Editing a minibinder against an Immunity protein 30 domain-containing protein

The target was an Immunity protein 30 domain-containing protein from an unclassified Streptomyces.

Target sequence: MDAITAECVVAEFMRQVPGARDVLDDIRERDPGLGDDWERGNAPDLLEFFLSAFSGPVLLPLLQDESATPDDLEPCFRYLEGLCLNEETYFRSSVEFGILEQFLESREMVLRAYARSLPKTRERVTGMLSQYPDTYAGIRGDLDSVDGV

Starting minibinder sequence: MRRRRRRRRSKRLLILIQRMLERFEIVLEELRRGRERGRDRRERREAIRNFLDWFDRFVDVVNRMGPDDPDFRDLFRQLERVRKRLVALLDD

Every structure and binding effect described here was predicted by computation, not measured.

The first trial, p.Leu16Met in the binder's first helix, left predicted affinity about the same. Methionine rested against the target's Leu51 as leucine had, and binder Arg19 picked up a hydrogen bond to target Gln102. The two similarly sized hydrophobic side chains appeared interchangeable here. The starting design remained the parent, the best design so far and the base for the next edit.

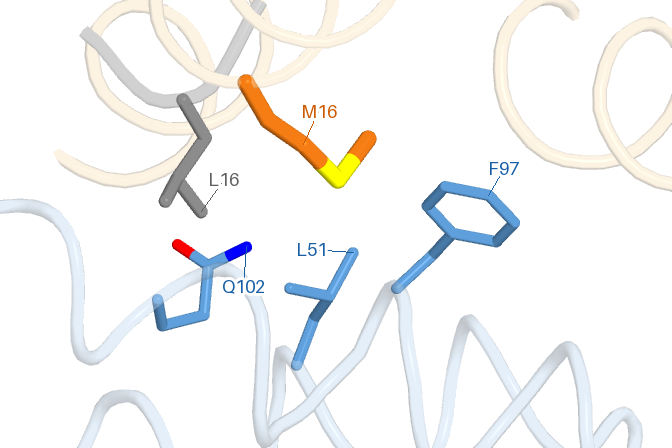
The p.Leu16Met edit, with the old side chain in gray, the new one in orange, and target Leu51, Phe97 and Gln102 in blue. Dashes in these pictures mark polar contacts in a single prediction; the discussion ignores those that don't recur across predictions.

Further along that helix, p.Arg23Val was predicted to weaken binding. Arginine had formed a salt bridge with target Glu101 and lain against Phe97, Gln131 and Tyr132. Valine lacks both its charge and its reach, and the variant could not be placed reliably on the target.

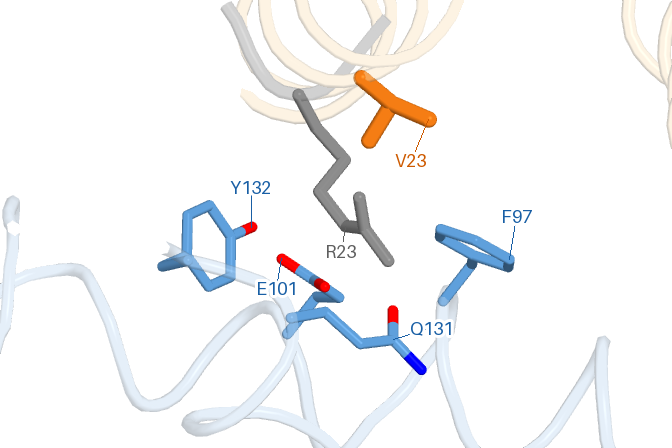
The p.Arg23Val variant overlaid on the parent's pose, with target Phe97, Glu101, Gln131 and Tyr132.

With p.Phe24Tyr/p.Phe58His/p.Asp92Ala, predicted affinity increased greatly. Binder positions 24, in the first helix, and 92, at the chain's end, made no consistent target contact before or after. In the second helix, Phe58 had leaned on target Leu47. Histidine kept that contact, reached Tyr90, Ser93 and Ser94, and hydrogen-bonded to Ser93. Nearby, binder Trp54 traded target Phe97 for Thr89, and binder Phe55 met Phe97. A polar ring plausibly suited this hydroxyl-rich patch, but His58 was never tested alone. All three edits went into the new parent.

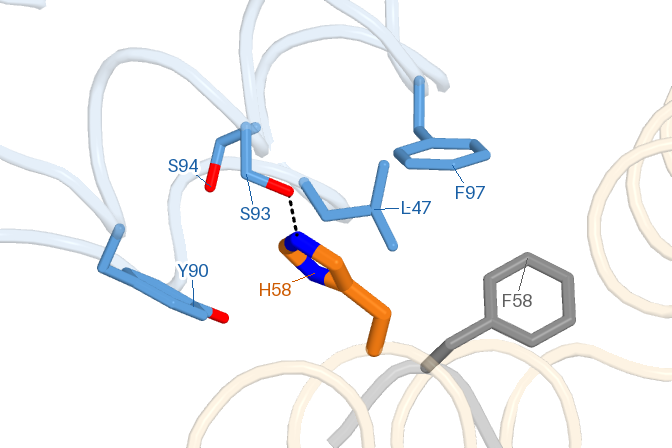
The p.Phe58His edit among target Leu47, Tyr90, Ser93, Ser94 and Phe97.

In the second helix, p.Val61Thr was expected to help. Valine had sat against target Leu47 and Glu48. Threonine, nearly the same shape but carrying a hydroxyl, preserved those contacts and added a hydrogen bond to Asp45, probably a better match where hydrophobic and acidic surfaces met. Binder Arg12, Leu16 and Arg19 also gained contact with target Leu51, Leu47 and Phe97, respectively, while binder Met65 left Leu51. This variant became the parent.

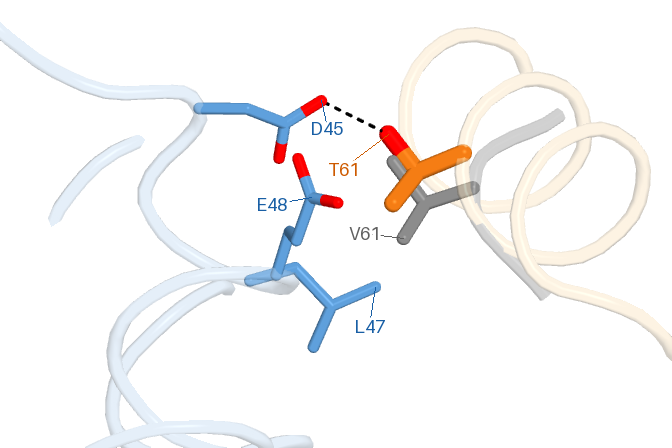
The p.Val61Thr edit beside target Asp45, Leu47 and Glu48.

The p.Phe51Tyr variant, also edited in the second helix, was predicted to bind worse and was dropped. Neither ring engaged the target steadily, yet contacts elsewhere disappeared, including the salt bridge from binder Lys11 to target Glu105. The added hydroxyl may have disturbed the binder's own packing, though no direct contact explained the result.

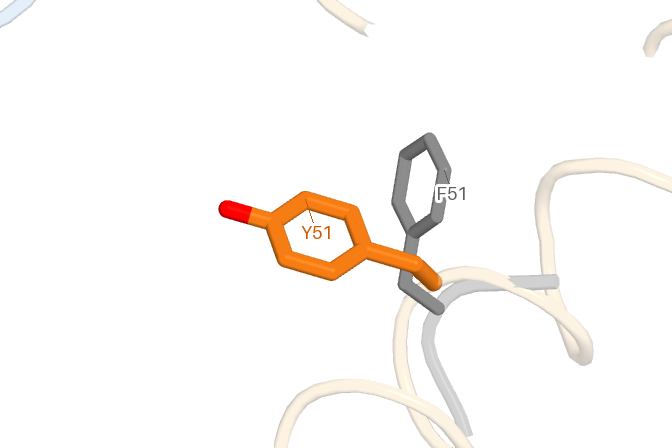
The p.Phe51Tyr edit, with no target residue near enough to draw.

Back in the first helix, p.Leu16Tyr decreased predicted affinity. In this parent, leucine nestled against target Leu47 and Phe97, whereas tyrosine only grazed Phe97 and Gln102. The binder's Lys11 salt bridge was lost as well. Since methionine had been tolerated in the starting design, the site seemed to prefer an aliphatic chain to a bulky ring with a polar tip. Leucine stayed.

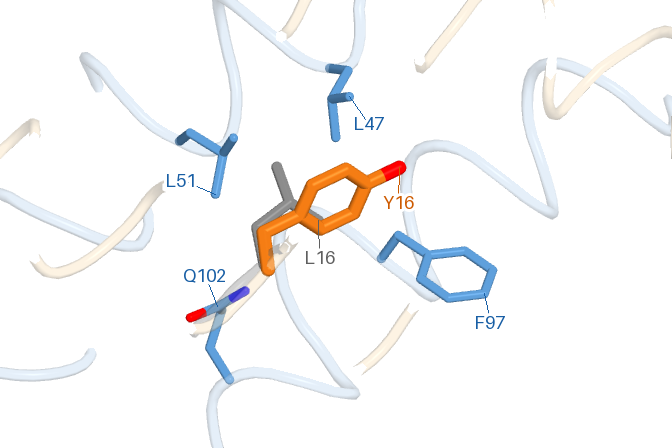
The p.Leu16Tyr edit with target Leu47, Leu51, Phe97 and Gln102.

The second-helix edit p.Val62Phe was expected to hurt. Phenylalanine pressed against target Leu47, which valine had only brushed, but binder Lys11 lost target Glu105 and binder Arg12 lost target Leu51. The larger ring may have shifted how the helices sat. Despite some other new contacts, the edit was not kept.

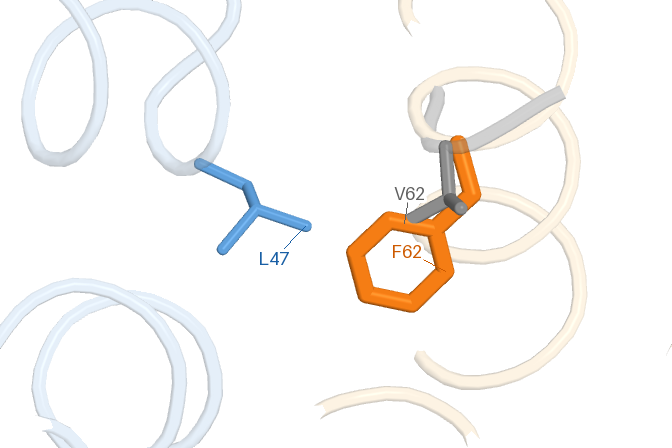
The p.Val62Phe edit next to target Leu47.

Together, the first-helix edits p.Arg12Gly/p.Leu13Phe/p.Glu22Met were predicted to weaken binding severely. Arg12 had lain along target Leu51 and Leu60 while pairing with Glu105, Leu13 had skimmed Leu51, and Glu22 had touched Tyr132. The variant sat differently, with the Gly12 backbone hydrogen-bonded to target Asp45, Phe13 just reaching Tyr90, and Met22 lacking a steady partner. Replacing a well-connected arginine with helix-weakening glycine was a plausible cause, but the effects could not be separated.

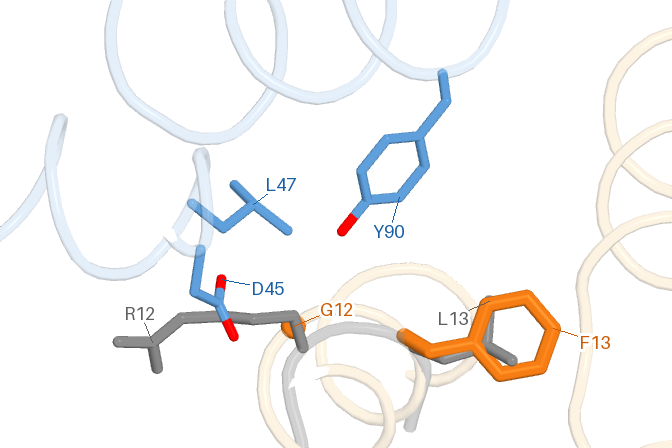
The p.Arg12Gly/p.Leu13Phe edits with target Asp45, Leu47 and Tyr90, the parent overlaid on the variant's pose.

Predicted affinity decreased sharply with p.Arg57His in the second helix. Arginine had rested on target Tyr90, and histidine kept that contact and even added a hydrogen bond to it. The contacts did not explain the loss, a reminder that an extra hydrogen bond need not improve a design.

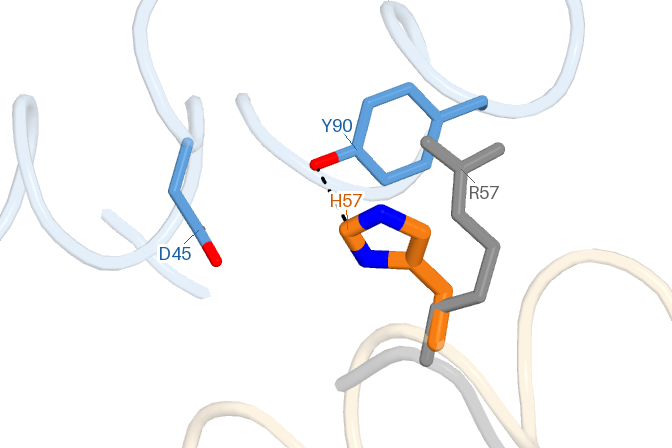
The p.Arg57His edit with target Asp45 and Tyr90.

The first-helix edit p.Arg19His was expected to hurt a great deal. Arginine had stretched across target Phe97, Glu101 and Leu104, forming a salt bridge with Glu101. Histidine still touched Glu101 and Leu104 but gave up the bridge and Phe97, probably because it is shorter and mostly uncharged. The parent kept Arg19.

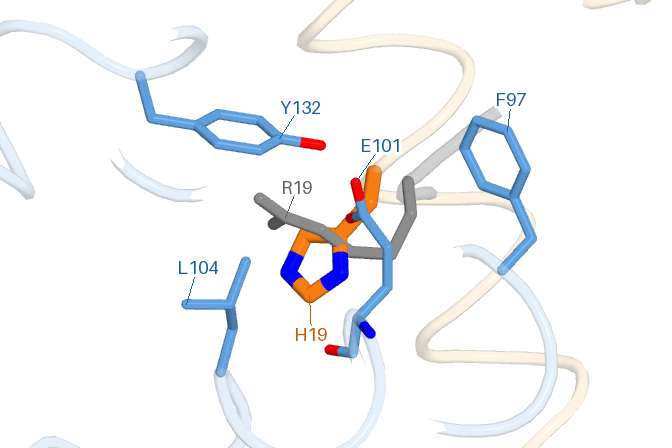
The p.Arg19His edit facing target Phe97, Glu101, Leu104 and Tyr132.

With p.Arg57Gln, the design was predicted to bind much worse. The binder adopted another pose, in which glutamine missed target Tyr90 and only skimmed Thr89. Taken with the histidine result, this suggested that arginine's length or positive charge mattered here, and that polarity alone was no substitute.

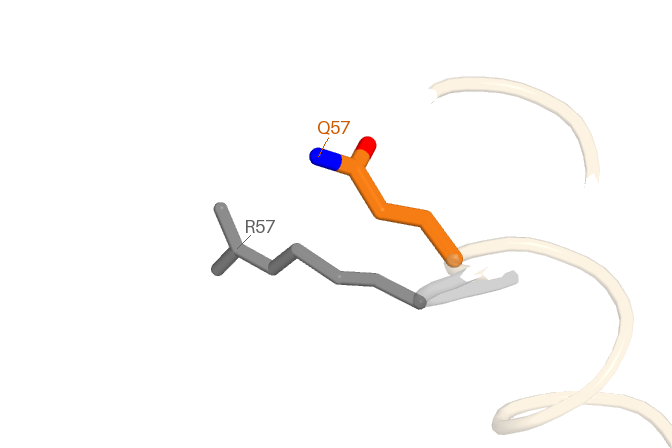
The p.Arg57Gln edit, the parent overlaid on the variant's pose, with no target residue near enough to draw.

The charge reversal p.Arg23Glu was predicted to weaken binding. In this parent, Arg23 formed salt bridges with target Glu96 and Glu101, lay against Phe97 and hydrogen-bonded to Gln131. Glutamate retained only a faint touch on Gln131, and its negative charge was presumably unwelcome beside the target's glutamates.

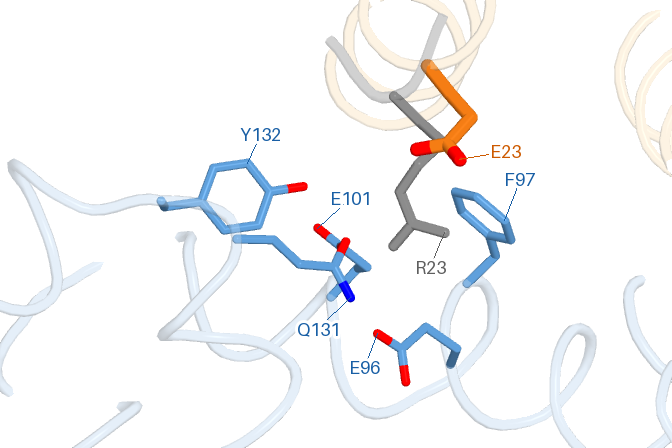
The p.Arg23Glu edit with target Glu96, Phe97, Glu101, Gln131 and Tyr132.

The combination p.Leu16Phe/p.Arg19Lys/p.Met20Ile brought a large decrease in predicted affinity. The original first-helix side chains had all converged on target Phe97. In the variant's altered pose, Phe16 met target Tyr90, Ser93 and Phe97, Lys19 touched Phe97 without bridging to Glu101, and Ile20 scarcely reached Phe97. Conserving charge and hydrophobicity was not enough, which hinted that shape mattered, although no single edit could be blamed.

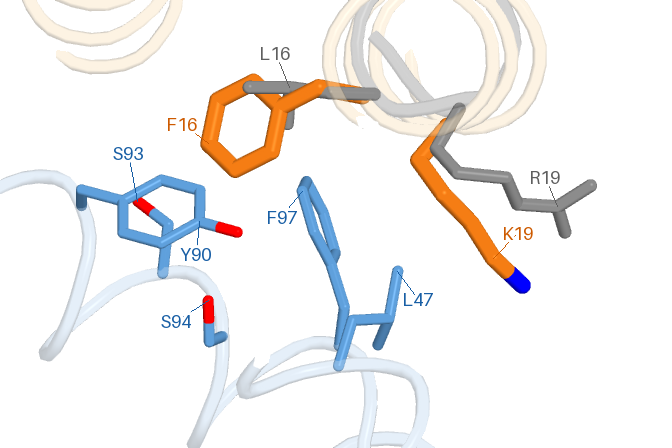
The p.Leu16Phe/p.Arg19Lys edits with target Leu47, Tyr90, Ser93, Ser94 and Phe97, the parent overlaid on the variant's pose.

In the second helix, p.Met65Ser was expected to hurt badly. Methionine had leaned on target Glu48, and with serine no dependable binding arrangement emerged. The long nonpolar chain may have filled space at the interface or supported the binder's fold in a way that a small polar residue could not.

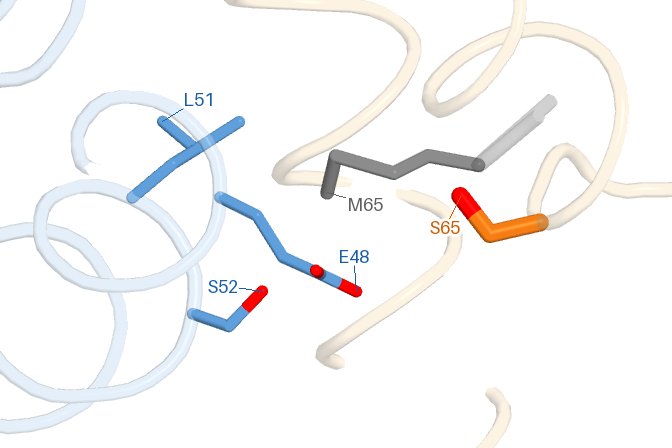
The p.Met65Ser variant overlaid on the parent's pose, with target Glu48, Leu51 and Ser52.

The first-helix variant p.Arg5Gln/p.Arg19Glu/p.Met20Leu was predicted to bind far worse. In the parent, Arg5 and Arg19 paired with target Asp26 and Glu101, respectively, and Met20 touched Phe97. The variant's placement was too uncertain to assign contacts. Removing positive charges and putting an acid opposite Glu101 offered a likely explanation, though each edit's share was unknown.

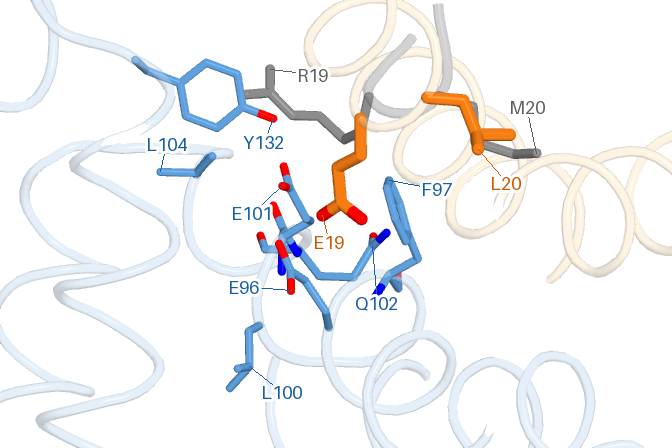
The p.Arg19Glu/p.Met20Leu edits overlaid on the parent's pose, with target residues including Glu96, Phe97, Glu101 and Leu104.

The edit p.Leu16Pro decreased predicted affinity steeply. Leucine's snug contact with target Leu47 and Phe97 gave way to glancing contact with Phe97 and Gln102, and binder Lys11 again lost its salt bridge. Proline cannot donate a backbone hydrogen bond, so it probably distorted the helix as well as removing hydrophobic reach.

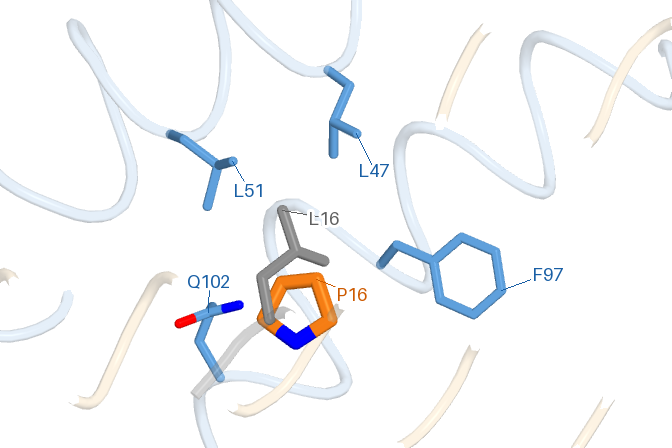
The p.Leu16Pro edit with target Leu47, Leu51, Phe97 and Gln102.

Near the start of the first helix, p.Arg8Glu was predicted to strengthen binding. Arginine had no consistent target partner, and glutamate only brushed target Gly56 and Gln64, so the contacts explained little. An acid in this arginine-rich stretch may have eased internal repulsion and steadied the helix. The edit was carried into the new parent.

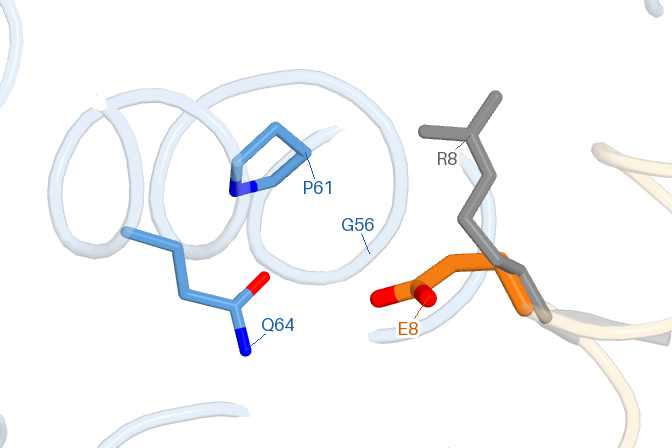
The p.Arg8Glu edit near target Gly56, Pro61 and Gln64.

Repeated on this parent, p.Arg23Val was expected to hurt. Valine held on to target Phe97 but lost arginine's salt bridges to Glu96 and Glu101 and its hydrogen bond to Gln131. Binder Arg12 also lost a hydrogen bond to target Gln102. In line with the earlier valine and glutamate trials, the position appeared to need a long, positive side chain, and arginine stayed.

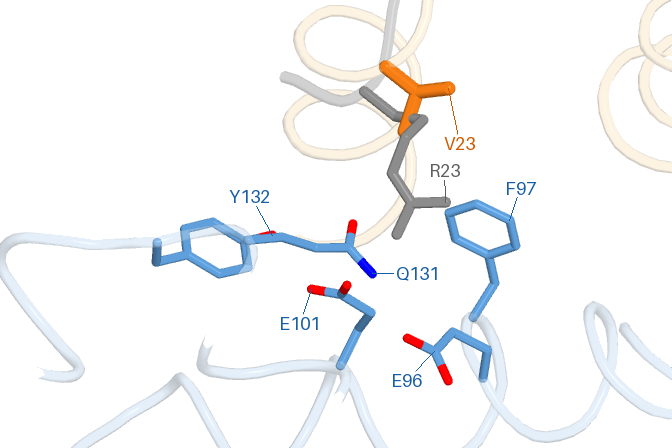
The p.Arg23Val edit with target Glu96, Phe97, Glu101, Gln131 and Tyr132.

The best design overall carried p.Arg8Glu/p.Phe24Tyr/p.Phe58His/p.Val61Thr/p.Asp92Ala and was predicted to bind far better than the start, with a confidently modelled interface.

Final minibinder sequence: MRRRRRRERSKRLLILIQRMLERYEIVLEELRRGRERGRDRRERREAIRNFLDWFDRHVDTVNRMGPDDPDFRDLFRQLERVRKRLVALLDA

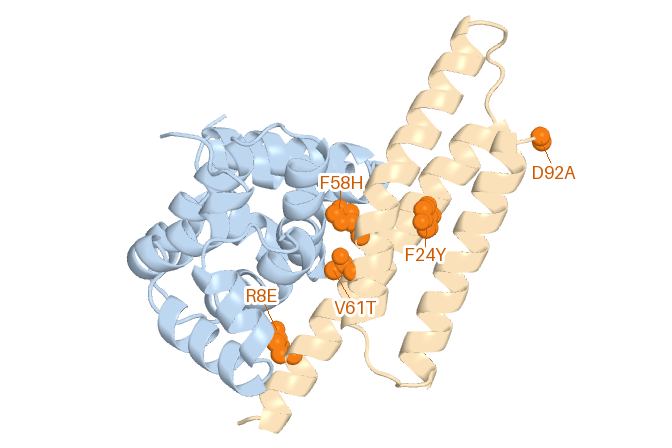
The final complex, with the target in pale blue, the binder in pale orange, and side chains that differ from the start as orange spheres.

On the binder's first helix, the predictions favored long, positive side chains that could cross hydrophobic surface and end at an acid. Arg19 and Arg23 did this around target Phe97, Glu96 and Glu101, and Arg12, edited only in combination, did so at Leu51, Leu60 and Glu105. Between them, binder position 16 suited an aliphatic residue, with leucine facing target Leu47 and Phe97 and methionine comparable in the starting design. Positive charge was not favored everywhere, since glutamate was preferred at the binder's peripheral position 8.

On the second helix, the predictions favored Arg57 against target Tyr90, Met65 against Glu48, and compact residues that combined packing with a hydrogen bond. Binder Thr61, paired with target Asp45, was the clearest case, while binder His58, paired with Ser93, was supported only as part of a group. The changes to avoid were shortening or reversing the charge of the engaged arginines, putting tyrosine or proline at binder position 16, adding a hydroxyl to Phe51 or a large ring at 62, and trimming Met65 to a small polar residue.